Client: The target is a CENP-V/GFA domain-containing protein from Pseudomonadota: MTLEATCCCKQISITLSDKPEMNSVCNCTNCKQRTGSAFGISTYFKTNAVLEKSGETKIYKFWHKEQDHEQNRHFCTQCGTTLYWTISTMPNLIGVAGGCFSASEIVEPTHTLNNSNKCQWISFPSNWQVQE

The starting nanobody, numbered sequentially along its chain, is: QVQLQESGGGLVQAGGSLRLSCAASGSISSIKTTGWYRQAPGKLRELVAAIDKDGDLFYADSVKGRFTISRDNAKNTVYLQMNSLKAEDTAVYYCNALLLEGFAWKSYWGQGTQVTVSS

Backbone model:
Amino acid sequence: MTLEATCCCKQISITLSDKPEMNSVCNCTNCKQRTGSAFGISTYFKTNAVLEKSGETKIYKFWHKEQDHEQNRHFCTQCGTTLYWTISTMPNLIGVAGGCFSASEIVEPTHTLNNSNKCQWISFPSNWQVQE
Amino acid sequence: QVQLQESGGGLVQAGGSLRLSCAASGSISSIKTTGWYRQAPGKLRELVAAIDKDGDLFYADSVKGRFTISRDNAKNTVYLQMNSLKAEDTAVYYCNALLLEGFAWKSYWGQGTQVTVSS
Repeated sequence: MTLEATCCCKQISITLSDKPEMNSVCNCTNCKQRTGSAFGISTYFKTNAVLEKSGETKIYKFWHKEQDHEQNRHFCTQCGTTLYWTISTMPNLIGVAGGCFSASEIVEPTHTLNNSNKCQWISFPSNWQVQE
Repeated sequence: QVQLQESGGGLVQAGGSLRLSCAASGSISSIKTTGWYRQAPGKLRELVAAIDKDGDLFYADSVKGRFTISRDNAKNTVYLQMNSLKAEDTAVYYCNALLLEGFAWKSYWGQGTQVTVSS
């Protein structure tokens, strides 16, 4: 199974050979700010599932105080889309922006995280699990 | 939910060897990855080596060929064999265990053990 995520201008892409290890809707402030959206979709894959990374990226490095780790976000130098990231305490995993997969390829999440920070006007499917 | 106890640090001359141990207790069946990180004064903590639940290994470029990570599942212990030590390896070495608690990734850190490499 091959999945591909791309940035807005299509200059950068990442191709994965397997299904994700985890696909979460996250309501935390960092995910909202990364996406400019009411939530983020964080789709985690094993690093050995990466078949190809294409195009030129730049890295935004920051220390996540609450989680006590360094995060390296790769974004497109042309359009600015943050497409994938790595986390220092998760060396075997790569995070991919779930919204950057095509509608036919995006895997439906089964849960939400940081629900106390969810925008009141959003309702997720009732069968999803909720974790604060 | 996981406690980590490091041991094996100390003072060693350049070119020498040390073996660090990280013994895990608590909810150890939930551990997805165990790794060694180090922090020198004035620097950020950096990955040294890690081993995941499937046995896949990860090393920083600066230690490849010199350091080896291994795991003894019977003792719930992860080891870092450090050979051909250099002055730049001087740091506090921390063990980290990455768990999945519910749907959230969580890390637990040990107290750290000092490694000092003298020339």

Consultant: All structures and binding effects here are computed estimates that only experiments could confirm.

Client: For the first round, what do the binder replacements Ile28→Thr and Trp105→Phe do to target engagement?

Consultant: Predicted engagement hardly changes, so the starting design remains the template, the best so far. Position 28 in CDR1 has no lasting target contact either way. In CDR3, phenylalanine rests against target Met90 and Leu93 as tryptophan does, so a smaller ring seems adequate, although binder Phe103 loses touch with target Met22.

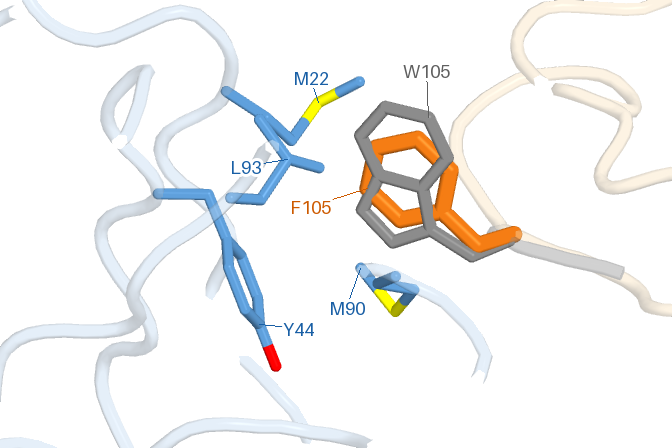
Trp105→Phe near target Met22, Tyr44, Met90 and Leu93, with the old side chain gray, the new one orange and target residues blue. Each close-up shows one of several predicted models, with close polar atoms joined by dashes; the text counts only contacts that most of the models share.

Client: Does Leu100→Lys in CDR3 improve affinity?

Consultant: No, predicted affinity drops sharply. Both side chains lie against target Met22, but lysine brings a charge to a nonpolar contact, which is probably costly. Binder Trp105 gains contact with Met22, while binder Thr33 loses its hydrogen bond to target Asn92. Leucine stays.

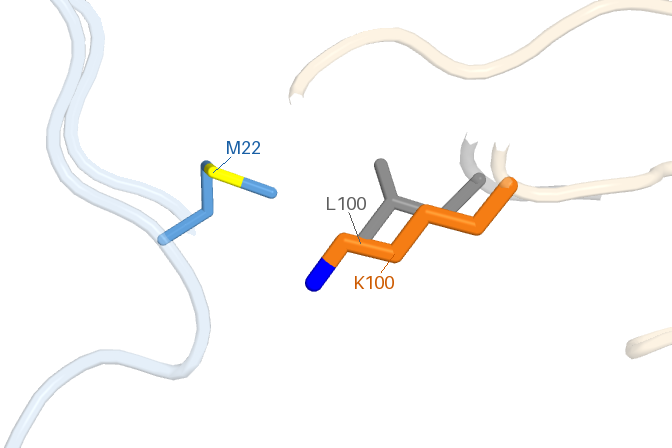
Leu100→Lys beside target Met22.

Client: Which way does Phe58→Val in CDR2 shift affinity?

Consultant: Upward, by prediction, and this becomes the template. Valine keeps the ring's contacts with target Pro91 and Asn92. Binder Ala50 now meets Pro91, and the backbone of binder Asp56 bonds to Asn92, although binder Thr33 loses its bond to Asn92 and binder Tyr37 its contact with target Thr89. The smaller side chain may let CDR2 settle closer to this loop.

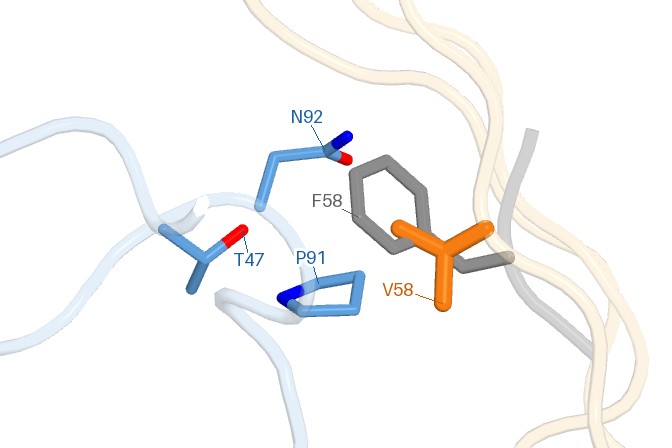
Phe58→Val near target Thr47, Pro91 and Asn92.

Client: Is Gly102→Gln with Phe103→Tyr, both in CDR3, beneficial, detrimental or neutral?

Consultant: Detrimental in the model, so neither is kept. Position 102 only grazes target Gln131 either way. Tyrosine retains phenylalanine's contacts with target His111 and Gln129, but loses Met22 and the backbone hydrogen bond to Gln131. Binder Glu101 loses its backbone bond to Gln131 too. The loop tip may sit less well, but this round cannot assign the blame.

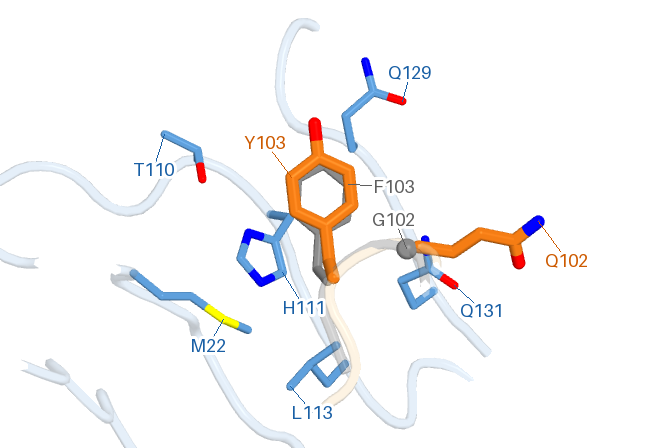
Gly102→Gln and Phe103→Tyr near target Met22, His111, Gln129 and Gln131.

Client: Does Leu57→Asp in CDR2 enhance binding?

Consultant: No, predicted binding is essentially unaltered, and the template stands. Both residues merely brush target Asn92, which probably explains why a charge is tolerated here.

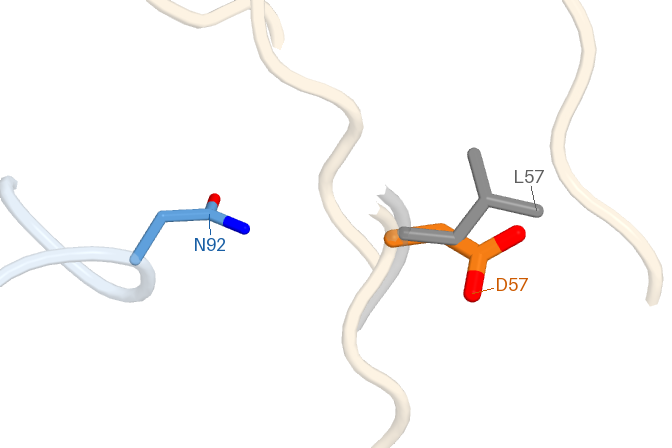
Leu57→Asp near target Asn92.

Client: What follows for engagement from Phe103→Ile?

Consultant: Probably weaker engagement, so it is set aside. Isoleucine keeps target His111 and Gln129 and lies against Leu113, Val130 and Gln131, but gives up Met22. The backbone bonds from binder positions 101 and 103 to Gln131 disappear, as does binder Trp105's contact with target Tyr44. Its branched shape may displace the loop, despite touching more residues.

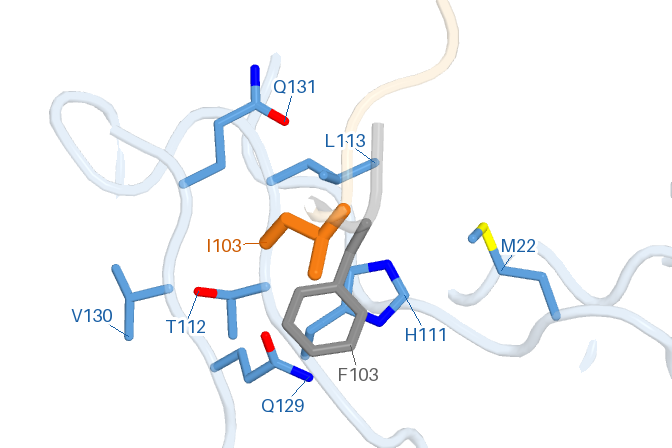
Phe103→Ile near target Met22, His111, Leu113, Gln129, Val130 and Gln131.

Client: Does affinity improve with Thr33→Glu in CDR1 plus Phe103→Gly?

Consultant: Yes, predicted affinity improves, and both enter the template. Glutamate keeps threonine's contact with target Pro91 and also touches and hydrogen-bonds to Asn92. Glycine gives up the ring's contacts, but its backbone bonds to target Ser24 as well as Gln131. Binder Ala104 gains target Leu113, and binder Trp105 gains Glu21. Binder Tyr37 shifts its packing from target Ser88 to Thr89, and binder Ala50 leaves Pro91. Longer reach at 33 and a closer backbone at 103 could each help, but their shares are unknown.

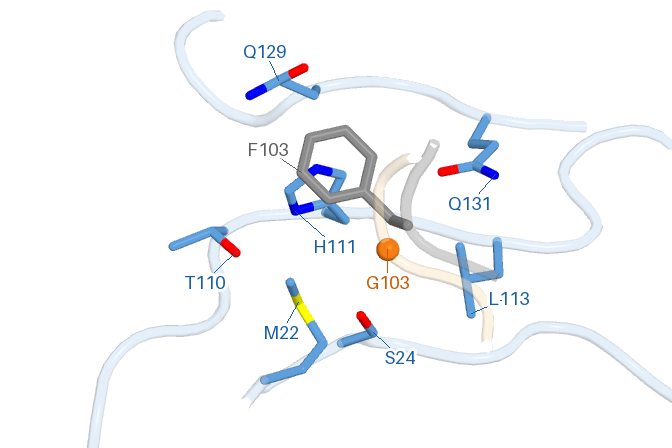
Phe103→Gly near target Met22, Ser24, His111, Leu113, Gln129 and Gln131.

Client: In which direction does Asp52→Glu in CDR2 move affinity?

Consultant: Steeply downward, the predictions say, so aspartate stays. Glutamate preserves the salt bridge to target Lys46 but loses contact with Asn92. Binder Asp56 also loses its salt bridge to Lys46 and its backbone bond to Asn92. The charge is the same, so the extra length probably disturbs the fit of CDR2.

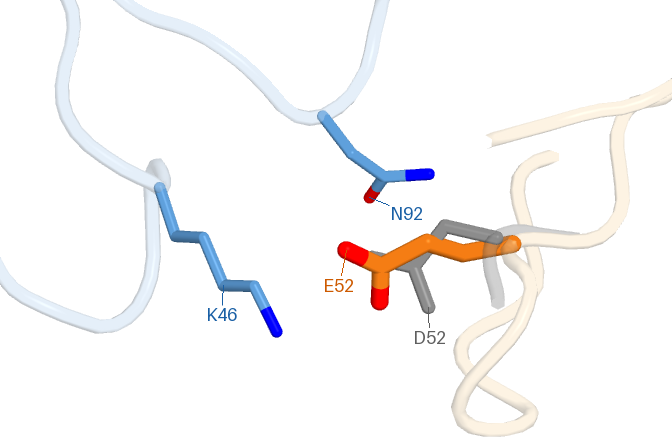
Asp52→Glu beside target Lys46 and Asn92.

Client: How would you label Lys53→Arg in CDR2 together with Gly102→Leu?

Consultant: Neutral, as computed, leaving the template unchanged. Neither residue at 53 holds a target contact. Leucine rests on target Gln131, which glycine only skims, while binder Glu101 and Gly103 lose their backbone bonds to it. The gain and losses may offset each other.

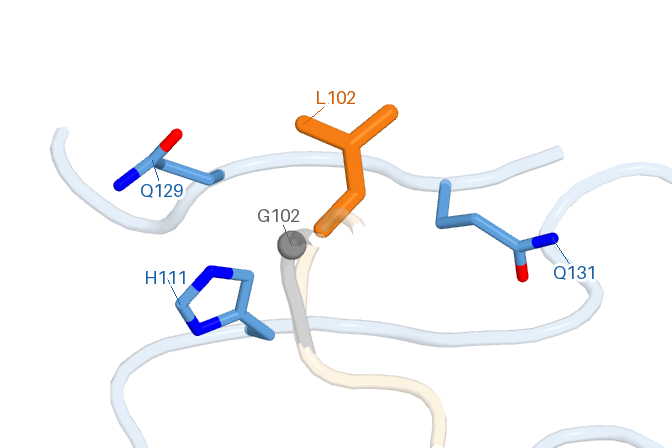
Gly102→Leu near target His111, Gln129 and Gln131.

Client: Is binding enhanced by Asp56→Asn in CDR2?

Consultant: No, modelled binding is about the same, and aspartate remains. It has a salt bridge to target Lys46, a hydrogen bond to Asn48 and a backbone bond to Asn92, whereas asparagine scarcely reaches any of them. The contacts don't explain this tolerance, though binder Asp52 and Asp54 may suffice for Lys46.

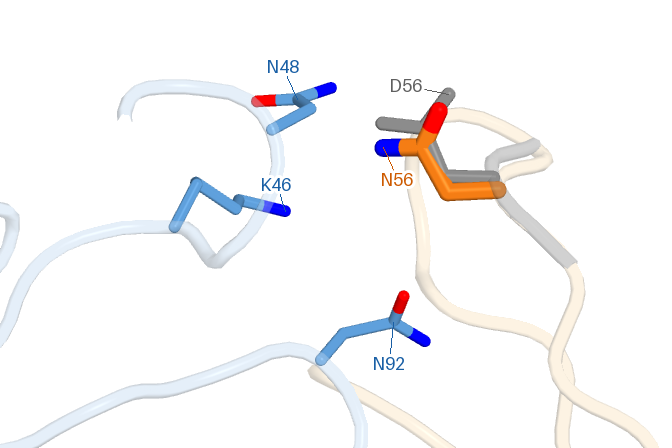
Asp56→Asn near target Lys46, Asn48 and Asn92.

Client: What is the consequence of Lys53→Tyr with Gly103→Met?

Consultant: Engagement is expected to weaken, so both are dropped. Tyrosine adds a hydrogen bond to target Glu21, where lysine has none. Methionine lies against target His111 and Gln129, and its backbone keeps the Gln131 bond but trades Ser24 for His111. Binder Ala104 loses target Leu113, and binder Trp105 loses Glu21. Bulk at 103 may shift the loop, though the two replacements aren't separated.

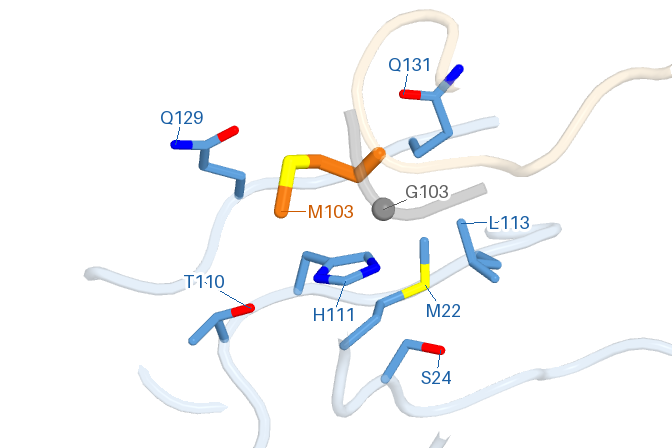
Gly103→Met near target Ser24, His111, Leu113, Gln129 and Gln131.

Client: Would Leu98→Met in CDR3 improve affinity?

Consultant: No, computed affinity drops, and leucine is retained. Methionine keeps target Met90 and adds Thr89, but binder Leu44 loses target Trp63, and binder Trp105 loses Glu21. Both side chains are nonpolar, so shape may be what matters.

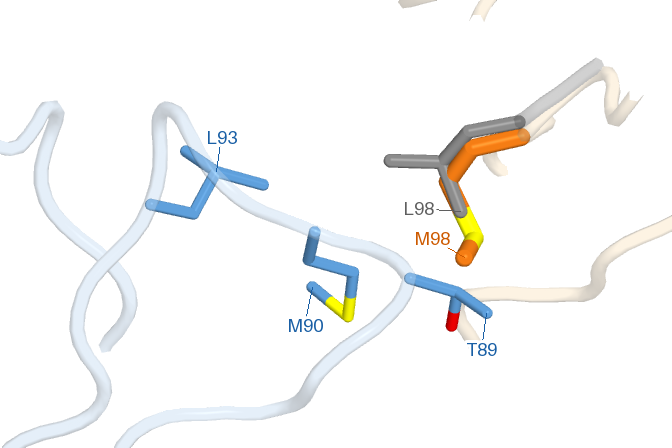
Leu98→Met near target Thr89, Met90 and Leu93.

Client: Which way does affinity go with Gly102→Asn?

Consultant: Neither way; it is likely unchanged, and the template holds. Unlike glycine, asparagine sits firmly against target Gln131 and hydrogen-bonds to the backbone of Val130. Binder Glu101 and Gly103 lose their backbone bonds to Gln131, so this looks like another even exchange.

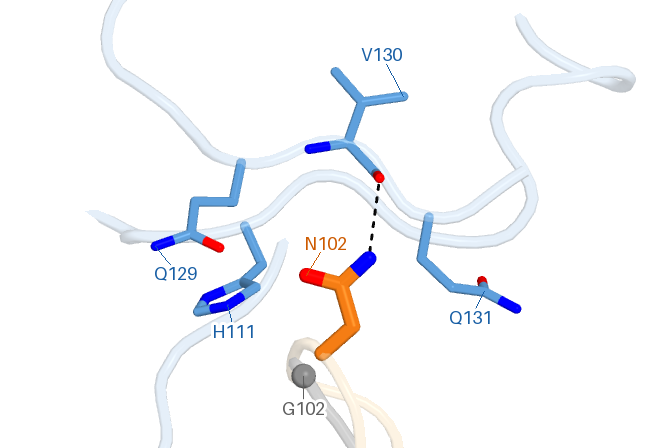
Gly102→Asn near target His111, Gln129, Val130 and Gln131.

Client: Beneficial, detrimental or neutral: Val58→Leu with Leu98→Val?

Consultant: Strongly detrimental in the predictions, so neither carries forward. Position 58 still touches target Pro91, and 98 still touches Met90. However, binder Tyr37 moves its hydrogen bond from the backbone of target Ser88 to that of Thr89, binder Leu44 loses target Trp63, and binder Asp52 loses Asn92. Resizing both side chains may reseat the binder on this loop, and either could be responsible.

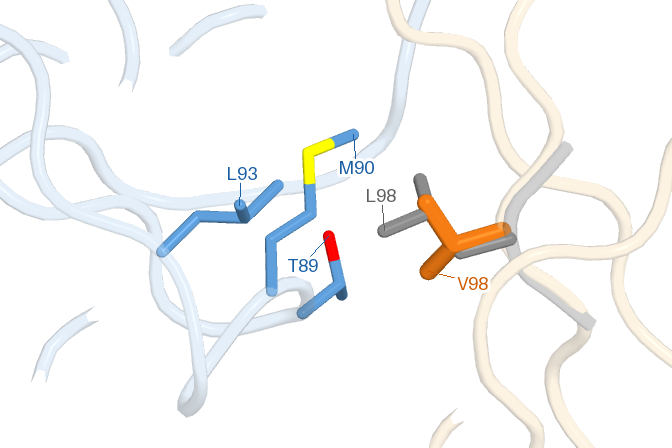
Leu98→Val near target Thr89, Met90 and Leu93.

Client: Does Lys53→Arg alone enhance binding?

Consultant: No, binding is predicted to stay level, and lysine remains. Both residues are long and positively charged, and neither makes a stable target contact.

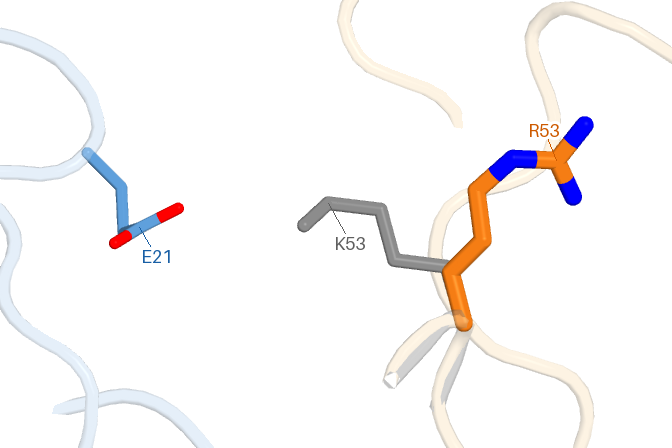
Lys53→Arg near target Glu21.

Client: What does Gly103→Leu mean for engagement?

Consultant: Probably weaker engagement, so glycine stays. Leucine lies against target His111, Gln129, Val130 and Gln131, but its backbone swaps the Ser24 bond for one to His111. Binder Ala104 again loses target Leu113, and binder Trp105 loses Glu21. This repeats the methionine pattern with a single replacement, suggesting that bulk here moves CDR3 out of its better position.

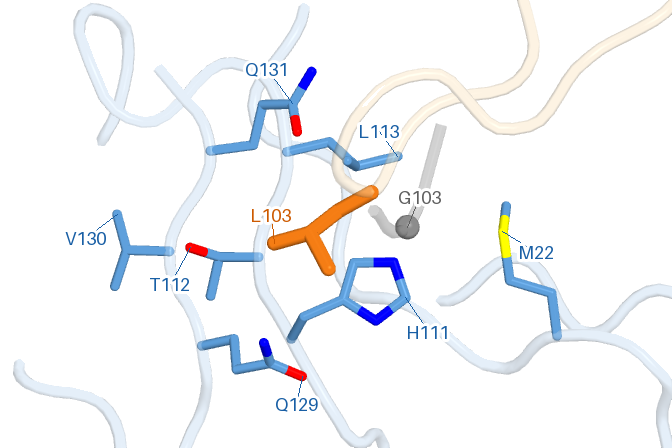
Gly103→Leu near target His111, Leu113, Gln129, Val130 and Gln131.

Client: Which design comes out best overall?

Consultant: The template carrying Thr33→Glu, Phe58→Val and Phe103→Gly. It is predicted to bind far better than the start, with a confidently modelled interface: QVQLQESGGGLVQAGGSLRLSCAASGSISSIKETGWYRQAPGKLRELVAAIDKDGDLVYADSVKGRFTISRDNAKNTVYLQMNSLKAEDTAVYYCNALLLEGGAWKSYWGQGTQVTVSS

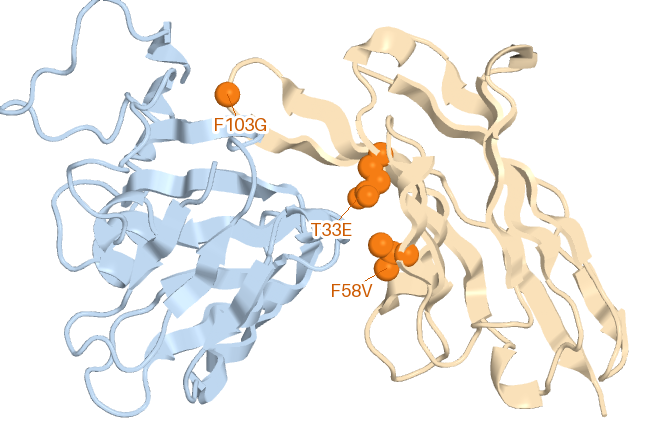
The whole final complex, with the target pale blue, the binder pale orange and side chains that differ from the start as orange spheres.

Client: What does this target want from a binder?

Consultant: The predictions favor a close fit around the target loop from Ser88 to Asn92, with a small nonpolar valine at binder position 58 on Pro91 and leucine at 98 on Met90. Binder Glu33 bonds to Asn92, though its benefit is seen only together with Gly103. Framework residues Tyr37, Leu47 and Trp109 also line this loop, while Leu44 meets target Trp63 and Arg45 pairs with target Asp68, all untested by replacement.

Target Lys46 faces binder Asp52, Asp54 and Asp56, and the predictions favor the short aspartate at 52, while the charge at 56 appears dispensable. In CDR3 they favor a nonpolar leucine at 100 against target Met22 and glycine at 103, whose backbone reaches target Ser24 and Gln131. Either aromatic residue tried at 105 seems to suit target Met90 and Leu93. Binder positions 28, 53, 57 and 102 tolerate some change.

The models argue against lysine at 100, glutamate at 52, methionine at 98, leucine at 58 combined with valine at 98, and bulky aliphatic side chains at 103, even when these touch more of the target.